Q: The target is ClpS, the ATP-dependent Clp protease adapter protein from Micrococcaceae, and the starting design is a 94-residue minibinder.

Target sequence: MSVLTSHDPTAPRAAGPAPGEAVPGGATDTAVLERPREDLALDRPWNVVVWNDPVNLMSYVAYVFRTHFGYSESRAHRLMLEVHERGRSVVATGTREKAELHVGAMHGYGLWATLEQAED

Starting binder: SDEFEELLERFRRIVRAENLDVEEAEEAFEEFEKFFAARLVSVEQAYRLMRLVNKGFRKLQRQGLDEETLRRIKKYAFMLDMAVLEFLEREEAQ

The two are predicted to dock like this:
Amino acid sequence: MSVLTSHDPTAPRAAGPAPGEAVPGGATDTAVLERPREDLALDRPWNVVVWNDPVNLMSYVAYVFRTHFGYSESRAHRLMLEVHERGRSVVATGTREKAELHVGAMHGYGLWATLEQAED
Amino acid sequence: SDEFEELLERFRRIVRAENLDVEEAEEAFEEFEKFFAARLVSVEQAYRLMRLVNKGFRKLQRQGLDEETLRRIKKYAFMLDMAVLEFLEREEAQ
């Protein structure tokens, strides 16, 4: 008579989890639990940085930004002024792969460019 | 338009020569400035010119020119560069 008629222990938890709540045990199976977290930390965007250099004319630098990135003349000019006056400018951001392609393109135009990971 | 394109083609040949002739480059820079002063240039033409001028500018800096000659041609290039930037700024404001 002391049968505790508990709720069915095999029943799924009442209602699926709300968005953002812990995922039910299915997502935490053995294989998933071994997953490293490093790939989540690696999704911060990468900056394309162009540095000032004495071998390129200011109008040429602005032209490259307009032509390669498709920026307006106003935006390209502002970025060029940042490069000239501040020594460097972050001219684009994106995935590592896209930023590497942009840096390579800047080198093809004869500009001094590097990539650096954006800060949180 | 035809005169600008002829000058652009002449300058292209100057830039492509094994040894870039400094005096011809200086003359071309002065002639280009006249087109910008007279507003006989489109924005597209201005950009095409800037690609060539920058290429010539880099090449001149690698040719081993003496310091006085290099300083002189840099002044010519800077004057043209300022004329182009002023032109582009005015075109954007319109």
């Amino acid at each position: 008579m002391s049968v505790l008629t508990s709720h069915d222990p095999t029943a799924p938890r009442a209602a699926g989890p709300a968005p953002g709540e812990a995922v039910p045990g299915g997502a935490t199976d053995t294989a998933v639990l071994e997953r490293p977290r490093e790939d989540l930390a690696l999704d911060r965007p990468w900056n394309v940085v162009v540095w000032n250099d004495p071998v390129n004319l200011m109008s040429y630098v602005a032209y490259v930004f307009r032509t390669h990135f498709g920026y307006s003349e106003s935006r390209a000019h502002r970025l060029m002024l940042e490069v000239h006056e501040r020594g460097r400018s972050v001219v684009a951001t994106g995935t590592r792969e896209k930023a590497e392609l942009h840096v390579g393109a800047m080198h093809g135009y004869g500009l001094w460019a590097t990539l650096e990971q954006a800060e949180d | 338009s035809d005169e600008f394109e002829e000058l652009l083609e002449r300058f292209r040949r100057i830039v492509r020569a094994e040894n870039l002739d400094v005096e011809e480059a200086e003359e071309a820079f002065e002639e280009f400035e006249k087109f910008f002063a007279a507003r006989l240039v489109s924005v597209e033409q201005a950009y095409r010119l800037m690609r060539l001028v920058n290429k010539g500018f880099r090449k001149l800096q690698r040719q081993g020119l003496d310091e006085e000659t290099l300083r002189r041609i840099k002044k010519y290039a800077f004057m043209l560069d300022m004329a182009v930037l002023e032109f582009l700024e005015r075109e954007e404001a319109q």

How does this design sit on the target?

A: All structures and binding effects here come from computation, not measurement. The binder uses its third and fourth helices. On helix 3, V53, N54, F57, R58 and Q61 meet the target loop formed by V55, N56 and L57, while Y47, M50 and R51 lie along the target helix carrying S59, Y63 and R66. On helix 4, D81 hydrogen-bonds to target M58 and S59, L85 rests against target S59, and E92 reaches target E73 and S74. Each mutant is compared with the baseline, meaning the best design so far.

Q: What does the binder change N54H do?

A: Predicted affinity decreases. N54 hydrogen-bonds to target N56 and the backbone of target L57, and leans on Y60. With histidine, the binder cannot be placed reliably, perhaps because the larger ring cannot reproduce the amide's bonding geometry. N54 stays.

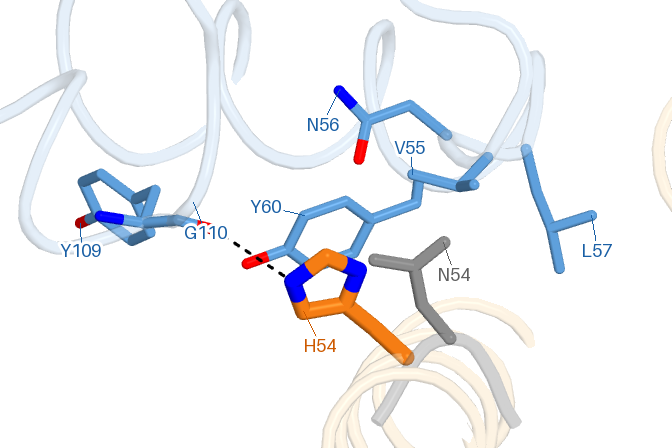
N54H is shown with the old side chain in gray, the new one in orange, and target residues including N56, L57 and Y60 in blue. Here and below, any dashes link polar atoms that lie close in one sampled model; the discussion ignores those that don't recur across predictions.

Q: How does V53I fare?

A: Computed binding is about the same, so valine stays. Either side chain at this helix 3 site lies against target L57. Nearby, binder R51 gains contact with target Y60, while binder N54 loses its packing against target N56 and its bond to the L57 backbone. The extra carbon seems to bring no net benefit.

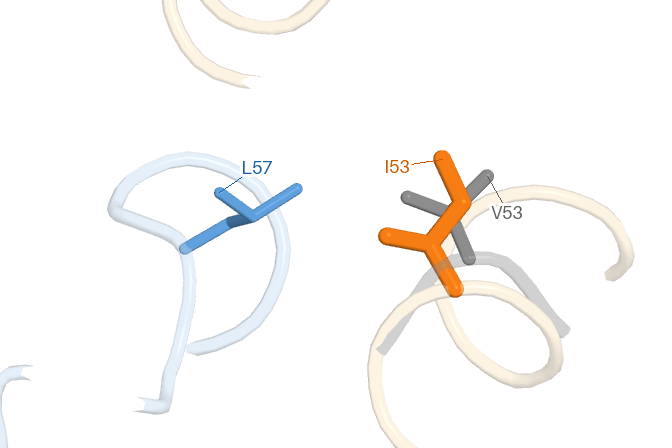
V53I appears beside target L57, with the old binder overlaid on the new pose.

Q: What about M50W?

A: This mutant is a far poorer predicted binder. M50, on helix 3, rests against target S59, and the tryptophan version has no dependable docking arrangement. A rigid double ring is probably too bulky for a space that suits flexible methionine.

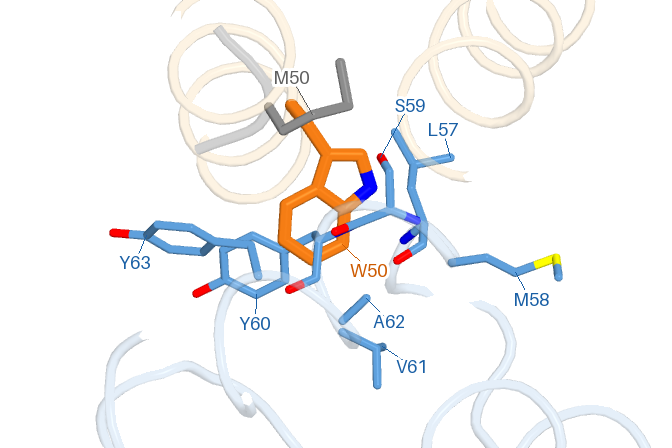
M50W is overlaid on the earlier pose, near target residues including S59, Y60 and Y63.

Q: And M82P?

A: The calculation strongly disfavors it. M82 has no consistent target contact, yet the mutant's placement becomes uncertain. Proline lacks the backbone NH used in helical hydrogen bonding, so it may distort helix 4 right beside binder D81.

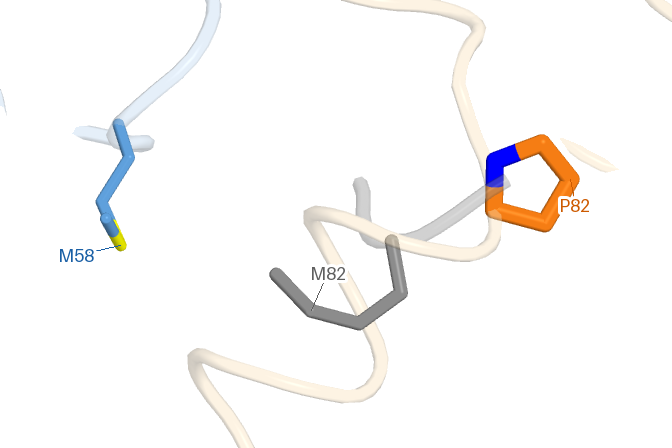
M82P is shown with target M58.

Q: What happens with D81L?

A: Computed binding goes down sharply. D81 hydrogen-bonds to the backbone of target M58 and S59 and to the S59 side chain. Aspartate is well suited to capping the exposed NH groups at the start of a helix, which is probably its role here. Leucine cannot do that, and no convincing complex emerges.

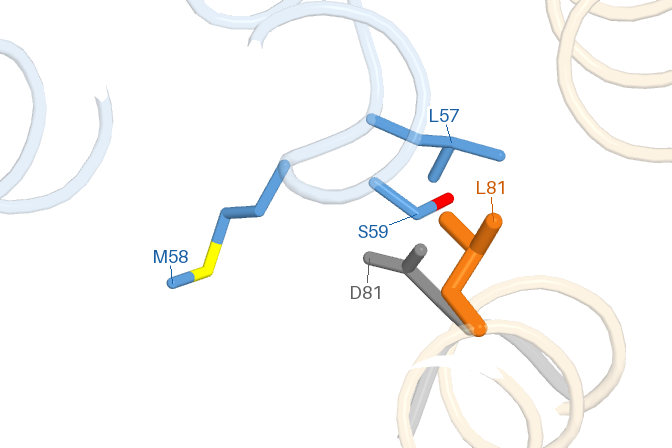
D81L is overlaid on the earlier pose beside target L57, M58 and S59.

Q: How does E92D compare?

A: It is predicted to be harmless but no improvement, so E92 stays. Glutamate touches target E73 and bonds to the S74 backbone. The shorter aspartate keeps the E73 contact, loses that bond and forms a salt bridge with target R66, apparently an even trade.

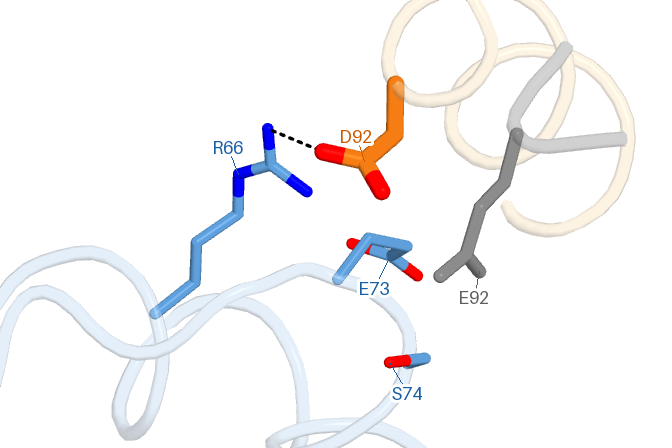
E92D is shown with target R66, E73 and S74.

Q: What is the effect of L88R?

A: Predicted affinity decreases. L88, on helix 4, only grazes target E73. Arginine could in principle pair with that acid, but the mutant has no trustworthy bound structure, and so faint an original contact does little to explain the loss.

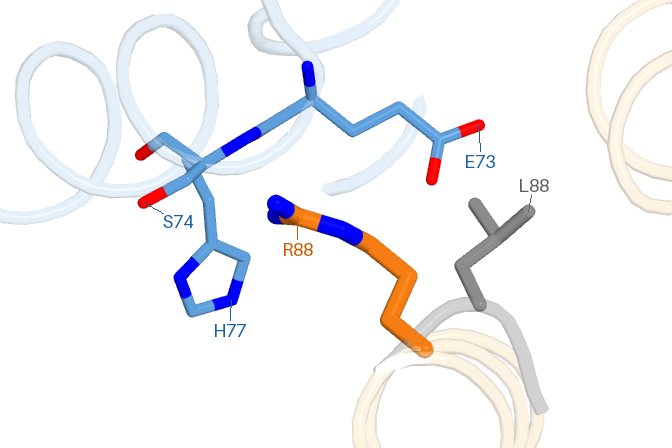
L88R is overlaid on the earlier pose near target E73, S74 and H77.

Q: What about F57L?

A: Predicted affinity increases greatly, and this mutant becomes the baseline. Binder F57, on helix 3, lies against target V55 and L57, whereas the new leucine touches only target L57. The contacts alone do not explain the gain. Possibly a smaller nonpolar side chain lets the helix settle more comfortably against the loop.

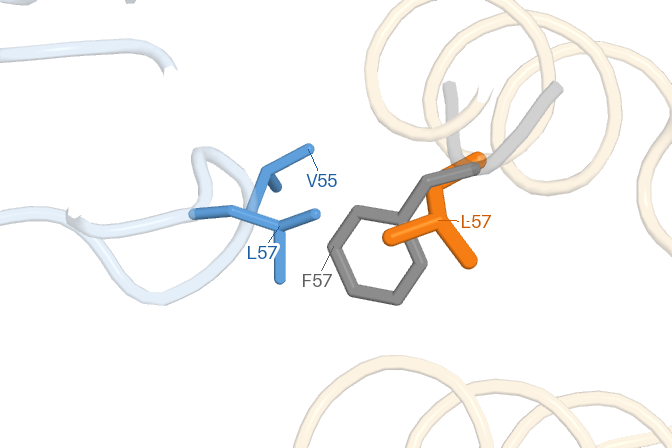
F57L appears with target V55 and L57, with the old binder overlaid on the new pose.

Q: How does A77E do on that baseline?

A: It is predicted to be very harmful. A77, on helix 4, just brushes target L57, and with glutamate the binder's position is unresolved. A longer, charged side chain may be hard to accommodate beside that nonpolar residue.

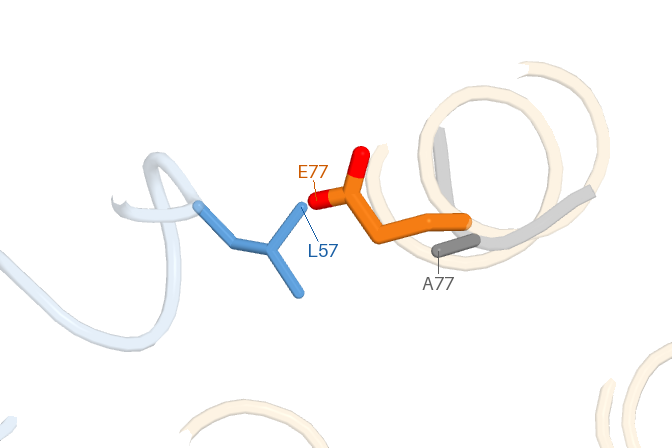
A77E is overlaid on the earlier pose beside target L57.

Q: And L88I?

A: The calculation favors it, and it joins F57L in the baseline. Before the change, L88 has no persistent target contact, and isoleucine only skims target E73. That hardly explains the improvement, though the different branching might subtly adjust how helix 4 sits.

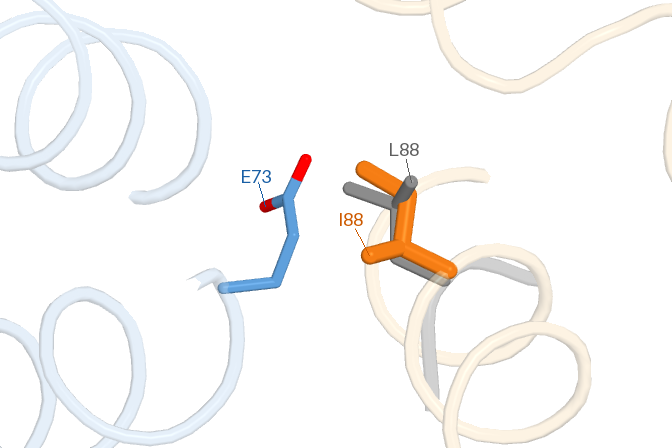
L88I is shown with target E73.

Q: What does E92L do?

A: Computed binding goes down. Leucine rests against target E73 as glutamate does, and binder E89 even gains a hydrogen bond and packing with target H77, so the contacts offer no clear cause. Since aspartate is tolerated, this end of helix 4 may prefer an acid, perhaps because target R66 is near.

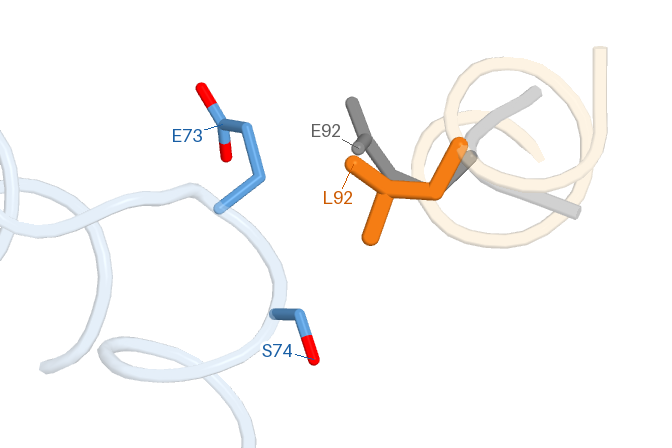
E92L is shown with target E73 and S74.

Q: What does D81L do with F57L and L88I in place?

A: Predicted affinity again decreases steeply. In this baseline, D81 touches target L57 and keeps its hydrogen bonds to target M58 and S59. Leucine once more leaves the docking uncertain, suggesting that the gains elsewhere cannot replace this polar anchor.

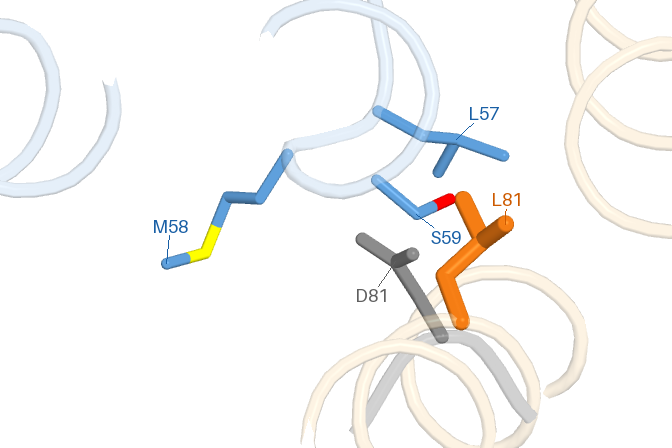
D81L is superimposed on the preceding baseline's pose, with target L57, M58 and S59.

Q: How does R51F fare?

A: It is a much poorer predicted binder. Both side chains reach from helix 3 to lie against target Y60 and Y63, but farther along, binder Q61 loses contact with target V55. That may signal a shifted helix, though it hardly accounts for so large a drop. Arginine's charge or flexibility may matter beside these tyrosines.

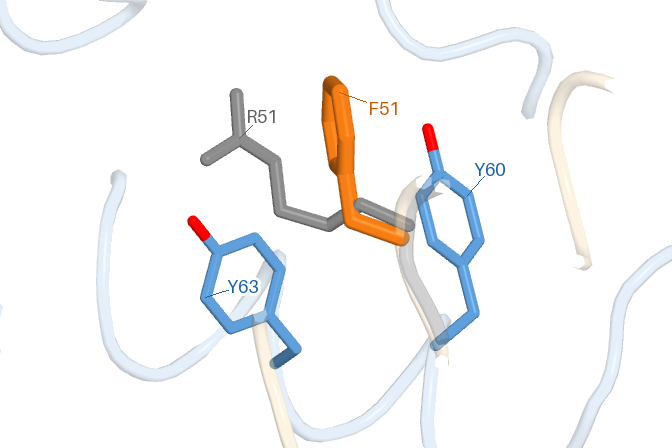
R51F appears with target Y60 and Y63, with the old binder overlaid on the new pose.

Q: What about A77R?

A: The calculation strongly disfavors it. Alanine's light touch on target L57 gives way to a complex that cannot be modelled with confidence. Glutamate is also heavily disfavored here, so the likely problem is bulk, or burying a charge of either sign.

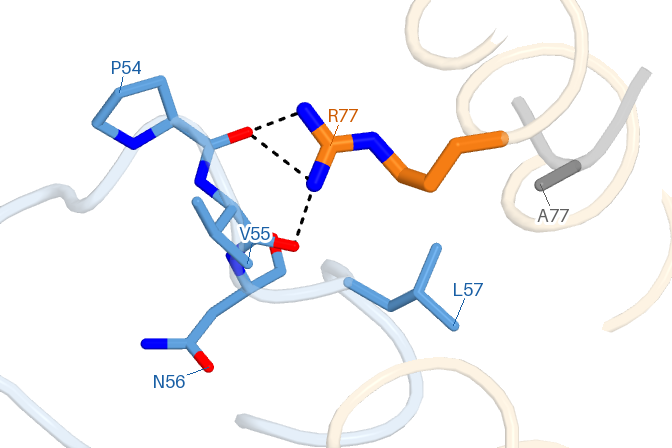
A77R is shown with target P54, V55, N56 and L57.

Q: What happens with N54E?

A: Computed binding goes down a long way. Glutamate keeps the bond to the target L57 backbone and the contact with Y60, but loses asparagine's bond and packing with target N56. Its neighbors rearrange: binder R58 gains a salt bridge to target D53 and a bond to N56, binder M50 reaches target L57, and binder R51 leaves target Y63. These gains evidently do not compensate. Together with N54H, this suggests the site needs asparagine's compact, neutral amide.

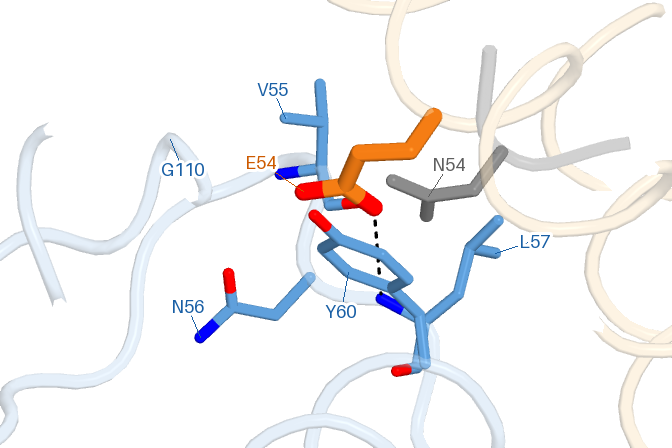
N54E is shown with target residues including N56, L57 and Y60.

Q: And E89R?

A: This mutant is a better predicted binder, and the change is added to the baseline. E89, on helix 4, has no stable target contact, while arginine both lies against target H77 and hydrogen-bonds to it. Its longer reach probably helps, and its flat guanidinium group is well suited to meeting a histidine ring.

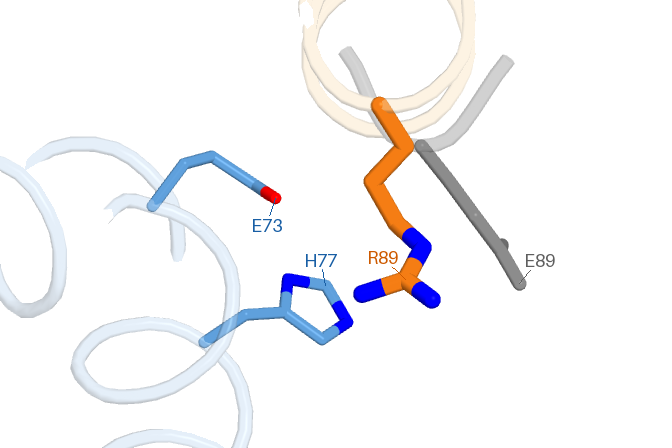
E89R is shown with target E73 and H77.

Q: How does R58K compare?

A: Predicted affinity is essentially unchanged, so arginine stays. Both side chains extend from helix 3 to touch target V55. Arginine bonds to the backbone of target Y109, while lysine bonds to target N56 and the G110 backbone. Either long, basic residue seems able to find a partner here.

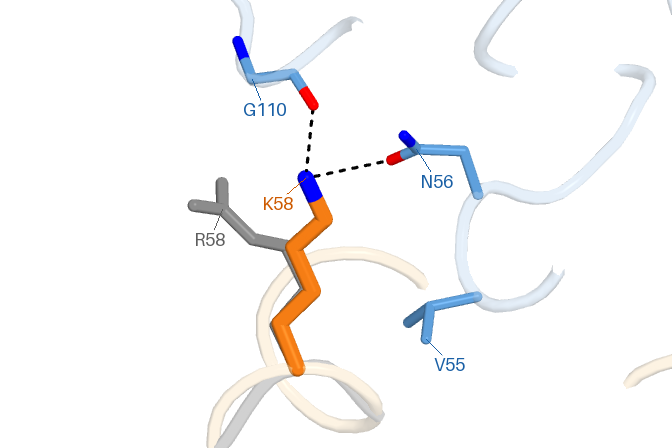
R58K appears with target V55, N56 and G110, with the old binder overlaid on the new pose.

Q: Which design comes out best overall?

A: The one carrying F57L, L88I and E89R. It is a far better predicted binder than the starting design, and its interface is modelled with confidence.

Its sequence is: SDEFEELLERFRRIVRAENLDVEEAEEAFEEFEKFFAARLVSVEQAYRLMRLVNKGLRKLQRQGLDEETLRRIKKYAFMLDMAVLEFIRREEAQ

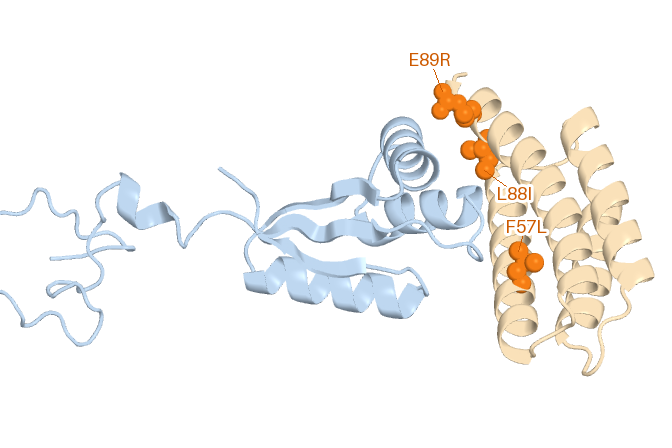
The whole final complex shows the target in pale blue and the binder in pale orange, with the side chains from F57L, L88I and E89R as orange spheres.

Q: What does this target want from a binder?

A: The predictions favor precise polar contacts where the target's loop turns into a helix. Binder N54 supplies a small amide for target N56 and the L57 backbone, and binder D81 supplies a carboxylate for target M58 and S59. Around target L57, they favor modest nonpolar side chains on the binder: valine or isoleucine at 53, leucine over phenylalanine at 57, and alanine at 77.

Along the target helices, they favor binder M50 against target S59, binder R51 against target Y60 and Y63, and binder R89 reaching target H77. Binder position 58 accepts arginine or lysine, 92 accepts either acid, and 88 does best with isoleucine among the residues tried, for unclear reasons. Binder Y47, Q61 and L85 also contact the target, but no mutant tests them.

The predictions argue against replacing the binder's polar anchors at 54 and 81, putting aromatic rings at 50 or 51, adding long charged residues at 77 or arginine at 88, swapping the acid at 92 for leucine, and placing proline within helix 4.